The target is a DUF4878 domain-containing protein from Saccharibacillus.

Target sequence: MPKKIQVTFIALCTVMTLAACADRPEAAAPPATSSAAPAASAAPQPEQTAAPAMTTGVEIDWEDIDSPLWEEDMRGPLEAALHAIVDKDAKALNGALSPDAAGIFEYMLENDYKFEEIDDVHAEAGRVLVPVGSELALNGETPREVEVTFYFEQDGAGIWRIVSID

Starting binder sequence: ELKELLRRILKAYLRRQPGGRVIIRAAIRLVEEYPDITEEELRQAVAFADAVAEEIAEADPDVDFDSSEFKDEFRRLMRAYLERLRRRR

A model of the two together, with the target as the first chain:
Amino acid sequence: MPKKIQVTFIALCTVMTLAACADRPEAAAPPATSSAAPAASAAPQPEQTAAPAMTTGVEIDWEDIDSPLWEEDMRGPLEAALHAIVDKDAKALNGALSPDAAGIFEYMLENDYKFEEIDDVHAEAGRVLVPVGSELALNGETPREVEVTFYFEQDGAGIWRIVSID
Amino acid sequence: ELKELLRRILKAYLRRQPGGRVIIRAAIRLVEEYPDITEEELRQAVAFADAVAEEIAEADPDVDFDSSEFKDEFRRLMRAYLERLRRRR
């Protein structure tokens, strides 16, 4: 199956040359968005049973992590962050993160998550990356599978801290 | 302060459709990868991210902004944009 994302990004490289100009003289094309699908039914509808919301939670098998980069003292901060996101608890989330990361990731609390598995733990640029296989629901939409990666660094005392989430 | 600017950007784009999360993630990554990024550079990069995300959504309504592949390619694009901005000085 062709990778539409690659084709789109190649076309945007050409636009990037123009958009990188700091003195762009022309206004962007006006956004005239009108996405009105006509309402299909005029008849009264019976009361609909609400589709079940995505079940949220932290459903990770912590004993099933098989990586030489995973250390047991990383679990506490990760588990606390995951529960804080599920519970939409900004104070708990910020408390689970390094001080420099606090206050940056609260935007995640607008969505519903179910965290299901630790994927391939790996290293990048002096960090240990812990990808968490998850389900995400946006504004009550059908859940989709996503991977949320937690970035760990050791602080000056050798303690593992979450420094970023992606 | 750069962290405070980042927080204002996050708040401004929190509910933006179709790709507010794309813009937020891009801003966070740039601040992390370029600790010397200036406020003007970040504002320009965010504006670029916003325009690009809108064009991608229009060109491919089925795009998955949350896939790992998209995240990686968008991050590469944003790095290239910032490096090009710096060379134009």

Every structure and every effect described here was computed from models of the interface; none of it was measured in an experiment.

The first round tests R21P. R21 sits in the binder's second helix, where its long side chain lies against the target's L138. The mutation is strongly disfavored by the calculation, and the parent sequence stays as it is. With P21 in place, the model no longer settles on a dependable arrangement of the two proteins, so there are no new contacts to read. Proline is a poor fit for most helix positions and is also much shorter than arginine, so the likely cost is a disturbed helix together with the loss of the reach toward L138.

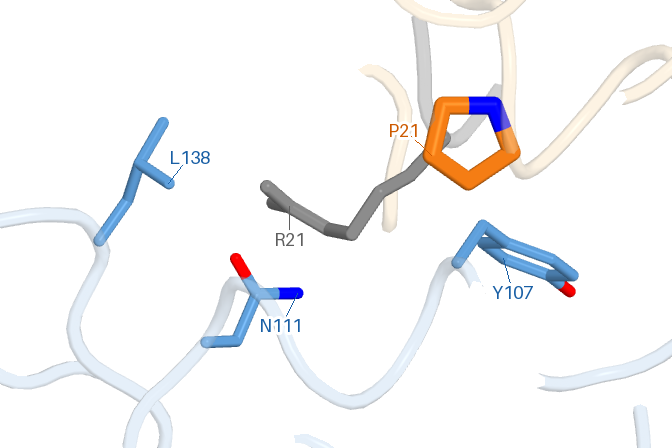
R21P in close-up, with the old side chain in gray, the new one in orange and target residues Y107, N111 and L138 in blue. Dashes in these pictures mark polar contacts in a single prediction; some don't hold up in repeat predictions, and the text doesn't count them.

Round two moves one residue along the same helix, to V22A. V22 has no steady contact with the target, so this mutation trims a side chain that is not part of the modelled interface. The variant is a better predicted binder, and A22 is carried forward into the new parent sequence. A22 has no steady target contact either, and the only recorded change is a loss elsewhere: the binder's R88 no longer rests against the target's C21. The contacts do not explain the gain.

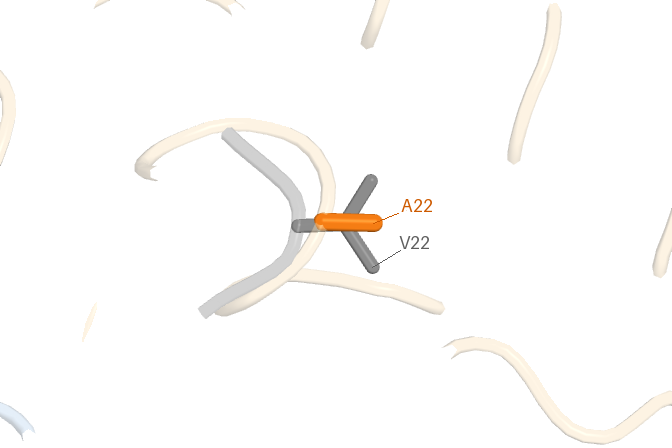
V22A in close-up, where no target residue is close enough to be drawn.

Round three turns to a loop near the binder's fourth helix, with D66V. In the parent sequence, D66 forms a salt bridge with the target's R144 and also touches L136. Computed binding goes down, and D66 is kept. V66 now rests against the target's V146, a reasonable partner for a greasy side chain, but valine has no charge to offer R144. The surroundings change too: the binder's R25 gains a salt bridge with D166, while R75 loses its own with that residue and K3 loses a hydrogen bond to the backbone of D100. The likeliest reason for the drop is that the new hydrophobic contact does not make up for the lost charge pairing.

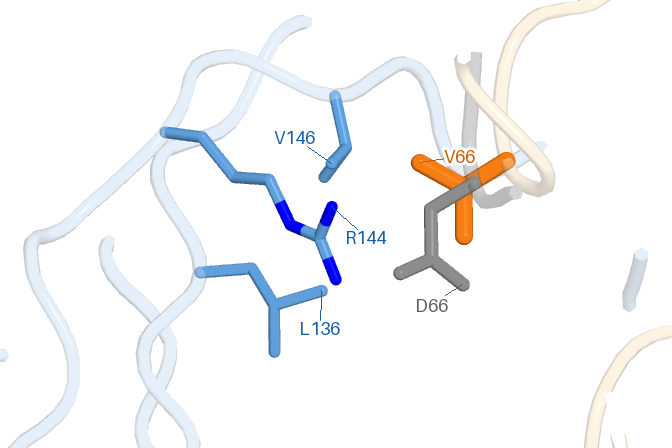
D66V in close-up, with target residues L136, R144 and V146.

Round four stays at this position with D66P. The starting point is the same aspartate, with its salt bridge to R144 and its contact with L136. This time predicted affinity decreases sharply, and the parent sequence is again unchanged. The model gives no reliable placement for the P66 variant. Like valine, proline cannot pair with R144, but it also restricts the backbone, which may be why it fares worse in the calculation than valine does.

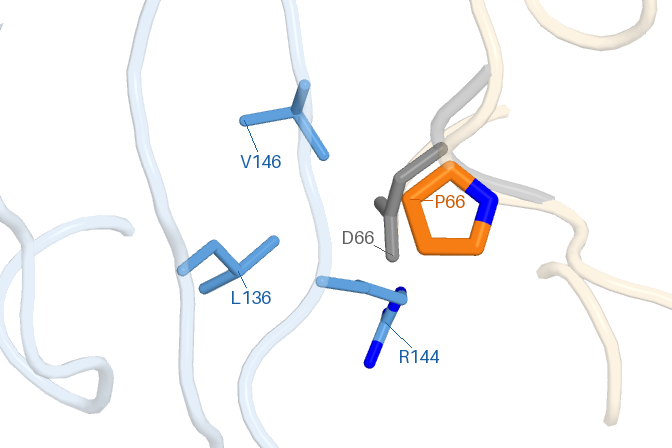
D66P in close-up, laid onto the earlier design's pose, with target residues L136, R144 and V146.

Round five reverses a charge in the fourth helix, with R75E. R75 forms a salt bridge with the target's D166. The mutation is predicted to weaken binding by a large margin, so R75 remains. No trustworthy pose comes out for E75. A negative side chain facing a negative aspartate would be expected to repel it where arginine attracted it, and that is the simplest reading of the result.

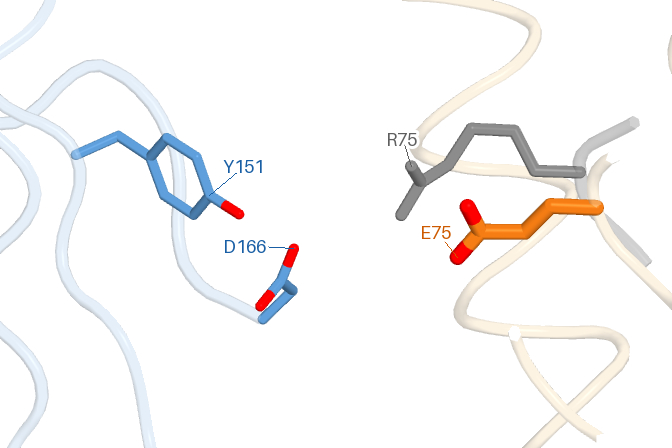
R75E in close-up, with target residues Y151 and D166.

Round six makes a smaller change in the same helix, F70L. F70 lies against F9 of the target, one aromatic ring near another. The leucine variant is a poorer predicted binder, and the parent sequence keeps its phenylalanine. L70 has no steady contact with the target, and D66 loses its touch on L136, although R25 gains a salt bridge with D166. Leucine is still hydrophobic, so greasiness alone does not seem to be enough here; it is smaller and lacks the aromatic ring, which probably leaves F9 without its partner.

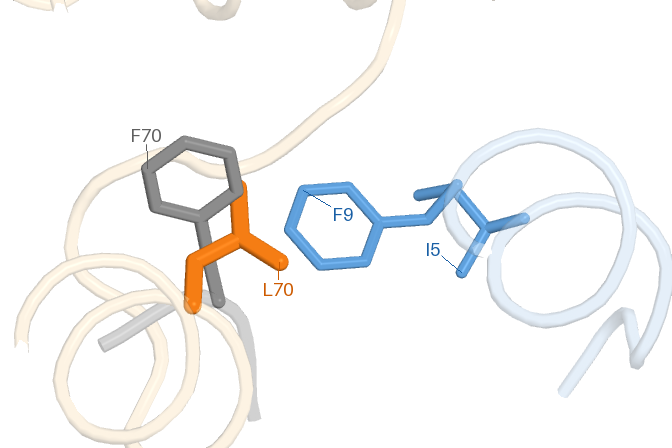
F70L in close-up, with target residues I5 and F9.

Round seven goes to the loop after the first helix, with R15I. R15 forms a salt bridge with the target's E110. The calculation strongly disfavors isoleucine at this position, and R15 stays. The model offers no confident arrangement for the variant. Isoleucine can neither carry a positive charge nor form a side-chain hydrogen bond, so E110 would be left without a polar partner.

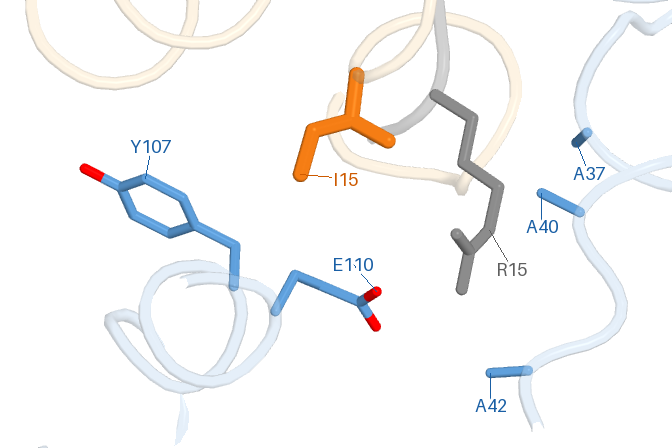
R15I in close-up, laid onto the earlier design's pose, with target residues A37, A40, A42, Y107 and E110.

Round eight moves into the first helix with R7M. R7 makes only marginal contact with A102 and G103, in a loop of the target. Here computed binding goes up, and M7 joins the parent sequence. The methionine settles against G103 and I104. An uncharged, flexible side chain suits a hydrophobic neighbor such as I104, which may account for the improvement.

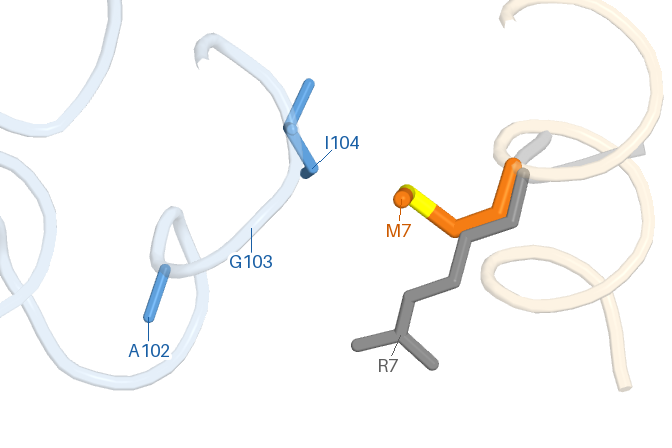
R7M in close-up, with target residues A102, G103 and I104.

Round nine makes two mutations at once in the first helix, L10A + L14R. L10 lies against the target's I104, while L14 rests on Y107 and E110. Together they are predicted to strengthen binding by a large margin, and both enter the parent sequence. A10 keeps only a faint touch on I104 and Y107. R14 still covers Y107 and E110, and adds a salt bridge with E110. Elsewhere, the side chain of K3 gains a hydrogen bond to the backbone of P99. The new opposite-charge pairing is a plausible contributor, but since the two mutations were only tried together, their shares of the gain cannot be separated.

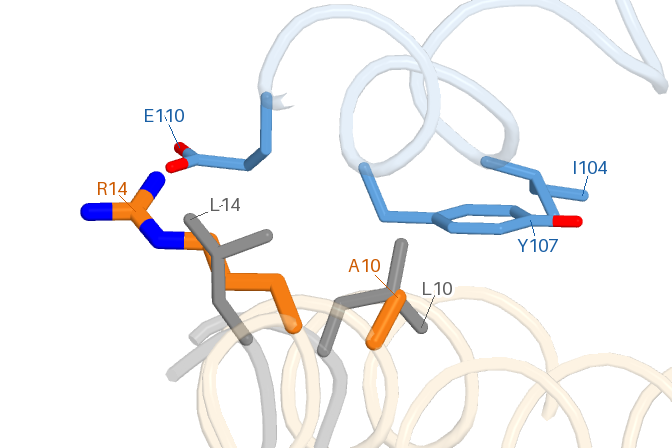
L14R and L10A in close-up, with target residues I104, Y107 and E110.

Round ten returns to position 7 with M7R, now in a binder that carries A10 and R14. M7 rests on G103 and I104. The arginine variant is a poorer predicted binder, and M7 is retained. R7 does make contacts: it still lies against G103 and I104, and its side chain hydrogen-bonds to the backbone of A102. But the modelled pose shifts, and K3 loses its hydrogen bonds to the backbone of P99, D100 and A102. One new hydrogen bond in exchange for three is a likely reason for the decline.

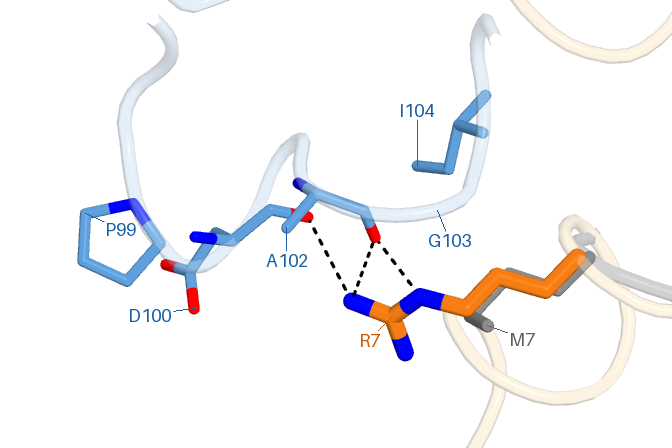
M7R in close-up, with target residues P99, D100, A102, G103 and I104.

Round eleven pairs a mutation in the second helix with one in the loop before the fourth, I28E + D64S. I28 sits against the target's I104 and F105, and D64 forms a salt bridge with R144. Predicted affinity falls steeply, and neither mutation is kept. No dependable pose emerges for the double variant. Glutamate puts a charge where the neighbors are hydrophobic, and serine gives up the charge that paired with R144. Either change could plausibly hurt, and this round cannot say which matters more.

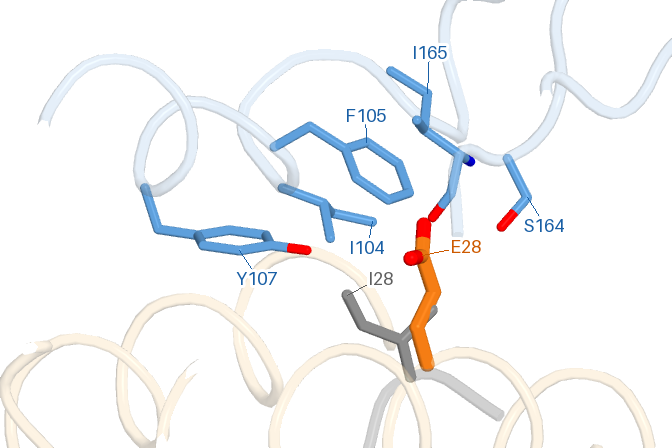
I28E in close-up, laid onto the earlier design's pose, with target residues I104, F105, Y107, S164 and I165.

Round twelve exchanges one aromatic residue for another in the fourth helix, F74W. F74 rests against the target's F9. The mutation is disfavored by the calculation, and the phenylalanine stays in the parent sequence. W74 has only a slight contact with F9. Tryptophan is aromatic as well, but bulkier, and the larger side chain probably does not fit as neatly in this spot.

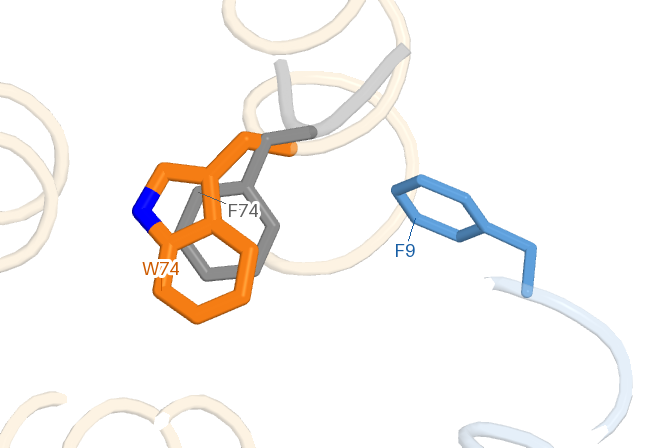
F74W in close-up, with target residue F9.

Round thirteen trims a side chain in the third helix, V52A. V52 only grazes the target's L12. Computed binding is essentially unchanged, and the parent sequence keeps its valine. A52 grazes L12 in much the same way. With so little contact at the start, there was probably not much to lose by shortening the residue.

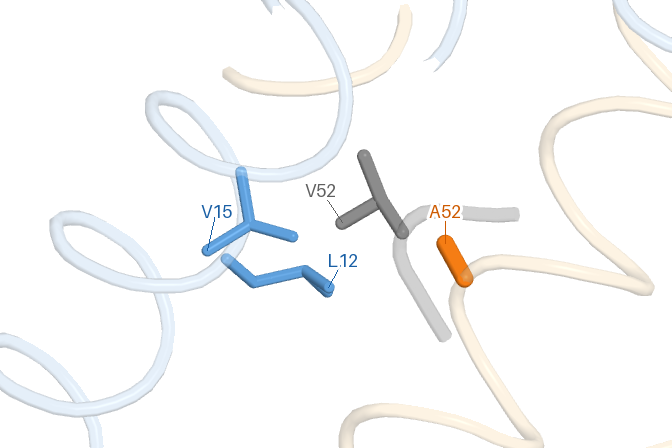
V52A in close-up, with target residues L12 and V15.

Round fourteen comes back to the loop at position 15, with R15H. R15 lies against E110 and forms a salt bridge with it. The histidine variant comes out about level with its parent in predicted binding, and it is not carried forward. H15 still lies against E110 and forms a hydrogen bond with it in place of the salt bridge. Keeping a polar link to the glutamate probably explains why histidine is tolerated in the model.

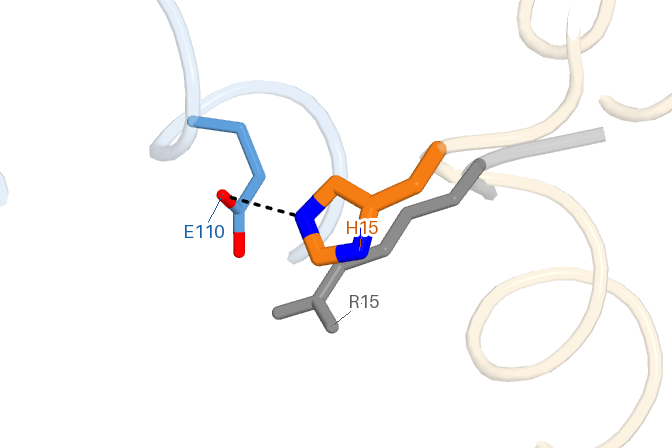
R15H in close-up, with target residue E110.

Round fifteen enlarges a residue in the first helix, L6Y. L6 has just a light touch on the target's I104. The tyrosine variant is a much poorer predicted binder, and L6 stays. The model finds no convincing placement for it. Tyrosine is larger than leucine and brings a polar hydroxyl group, so a poor fit beside I104 is a reasonable guess, though without a reliable pose it remains a guess.

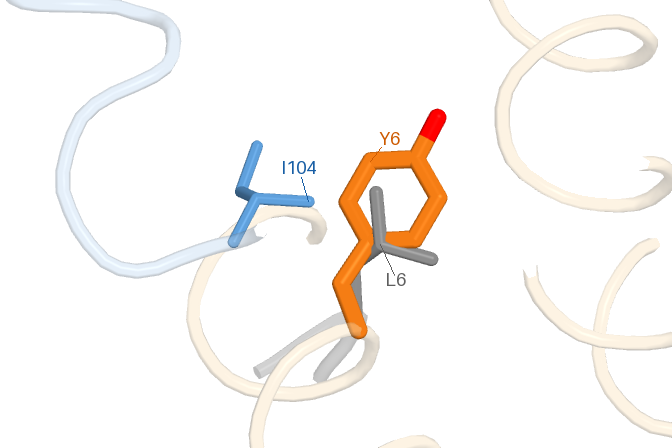
L6Y in close-up, with target residue I104.

The best design overall is therefore the parent sequence that came out of round nine. It differs from the starting binder by V22A, R7M, L10A and L14R, and is predicted to bind far better.

Final binder sequence: ELKELLMRIAKAYRRRQPGGRAIIRAAIRLVEEYPDITEEELRQAVAFADAVAEEIAEADPDVDFDSSEFKDEFRRLMRAYLERLRRRR

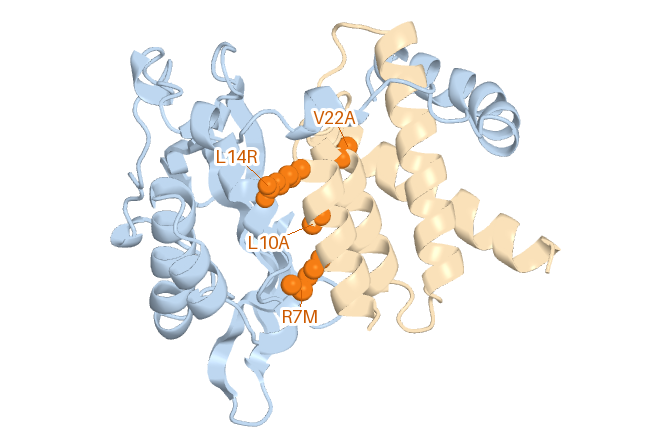
The whole final complex, with the target in pale blue, the binder in pale orange and the side chains that differ from the start shown as orange spheres.

Taken together, the predictions favor a binder that matches several distinct patches on this target. Around the target's E110, they favor side chains that can form a polar link: arginine or histidine at position 15 serves, isoleucine does not, and R14 adds a second positive charge, though its own share of the gain is unproven. Around I104, they favor methionine over arginine at position 7 in both backgrounds tried, and leucine over tyrosine at position 6. I28 also belongs to this hydrophobic patch, and a charge there looks risky, though that was only tested alongside D64S.

At the target's F9, the predictions favor phenylalanine at positions 70 and 74; a smaller leucine at the first and a larger tryptophan at the second both lose contact. At R144, they favor an acid at position 66, with D64 as a probable helper, and at D166 a positive charge at position 75. K3 is worth protecting too, because its side chain holds on to the backbone of P99, D100 and A102.

What to avoid follows from the same patches: reversing a charge that faces an opposite one, replacing a charged partner with a greasy residue, and placing proline at position 21 or 66. Residues with little or no target contact, such as those at 22 and 52, look more forgiving, and the benefit of V22A is a reminder that contacts do not account for every predicted gain.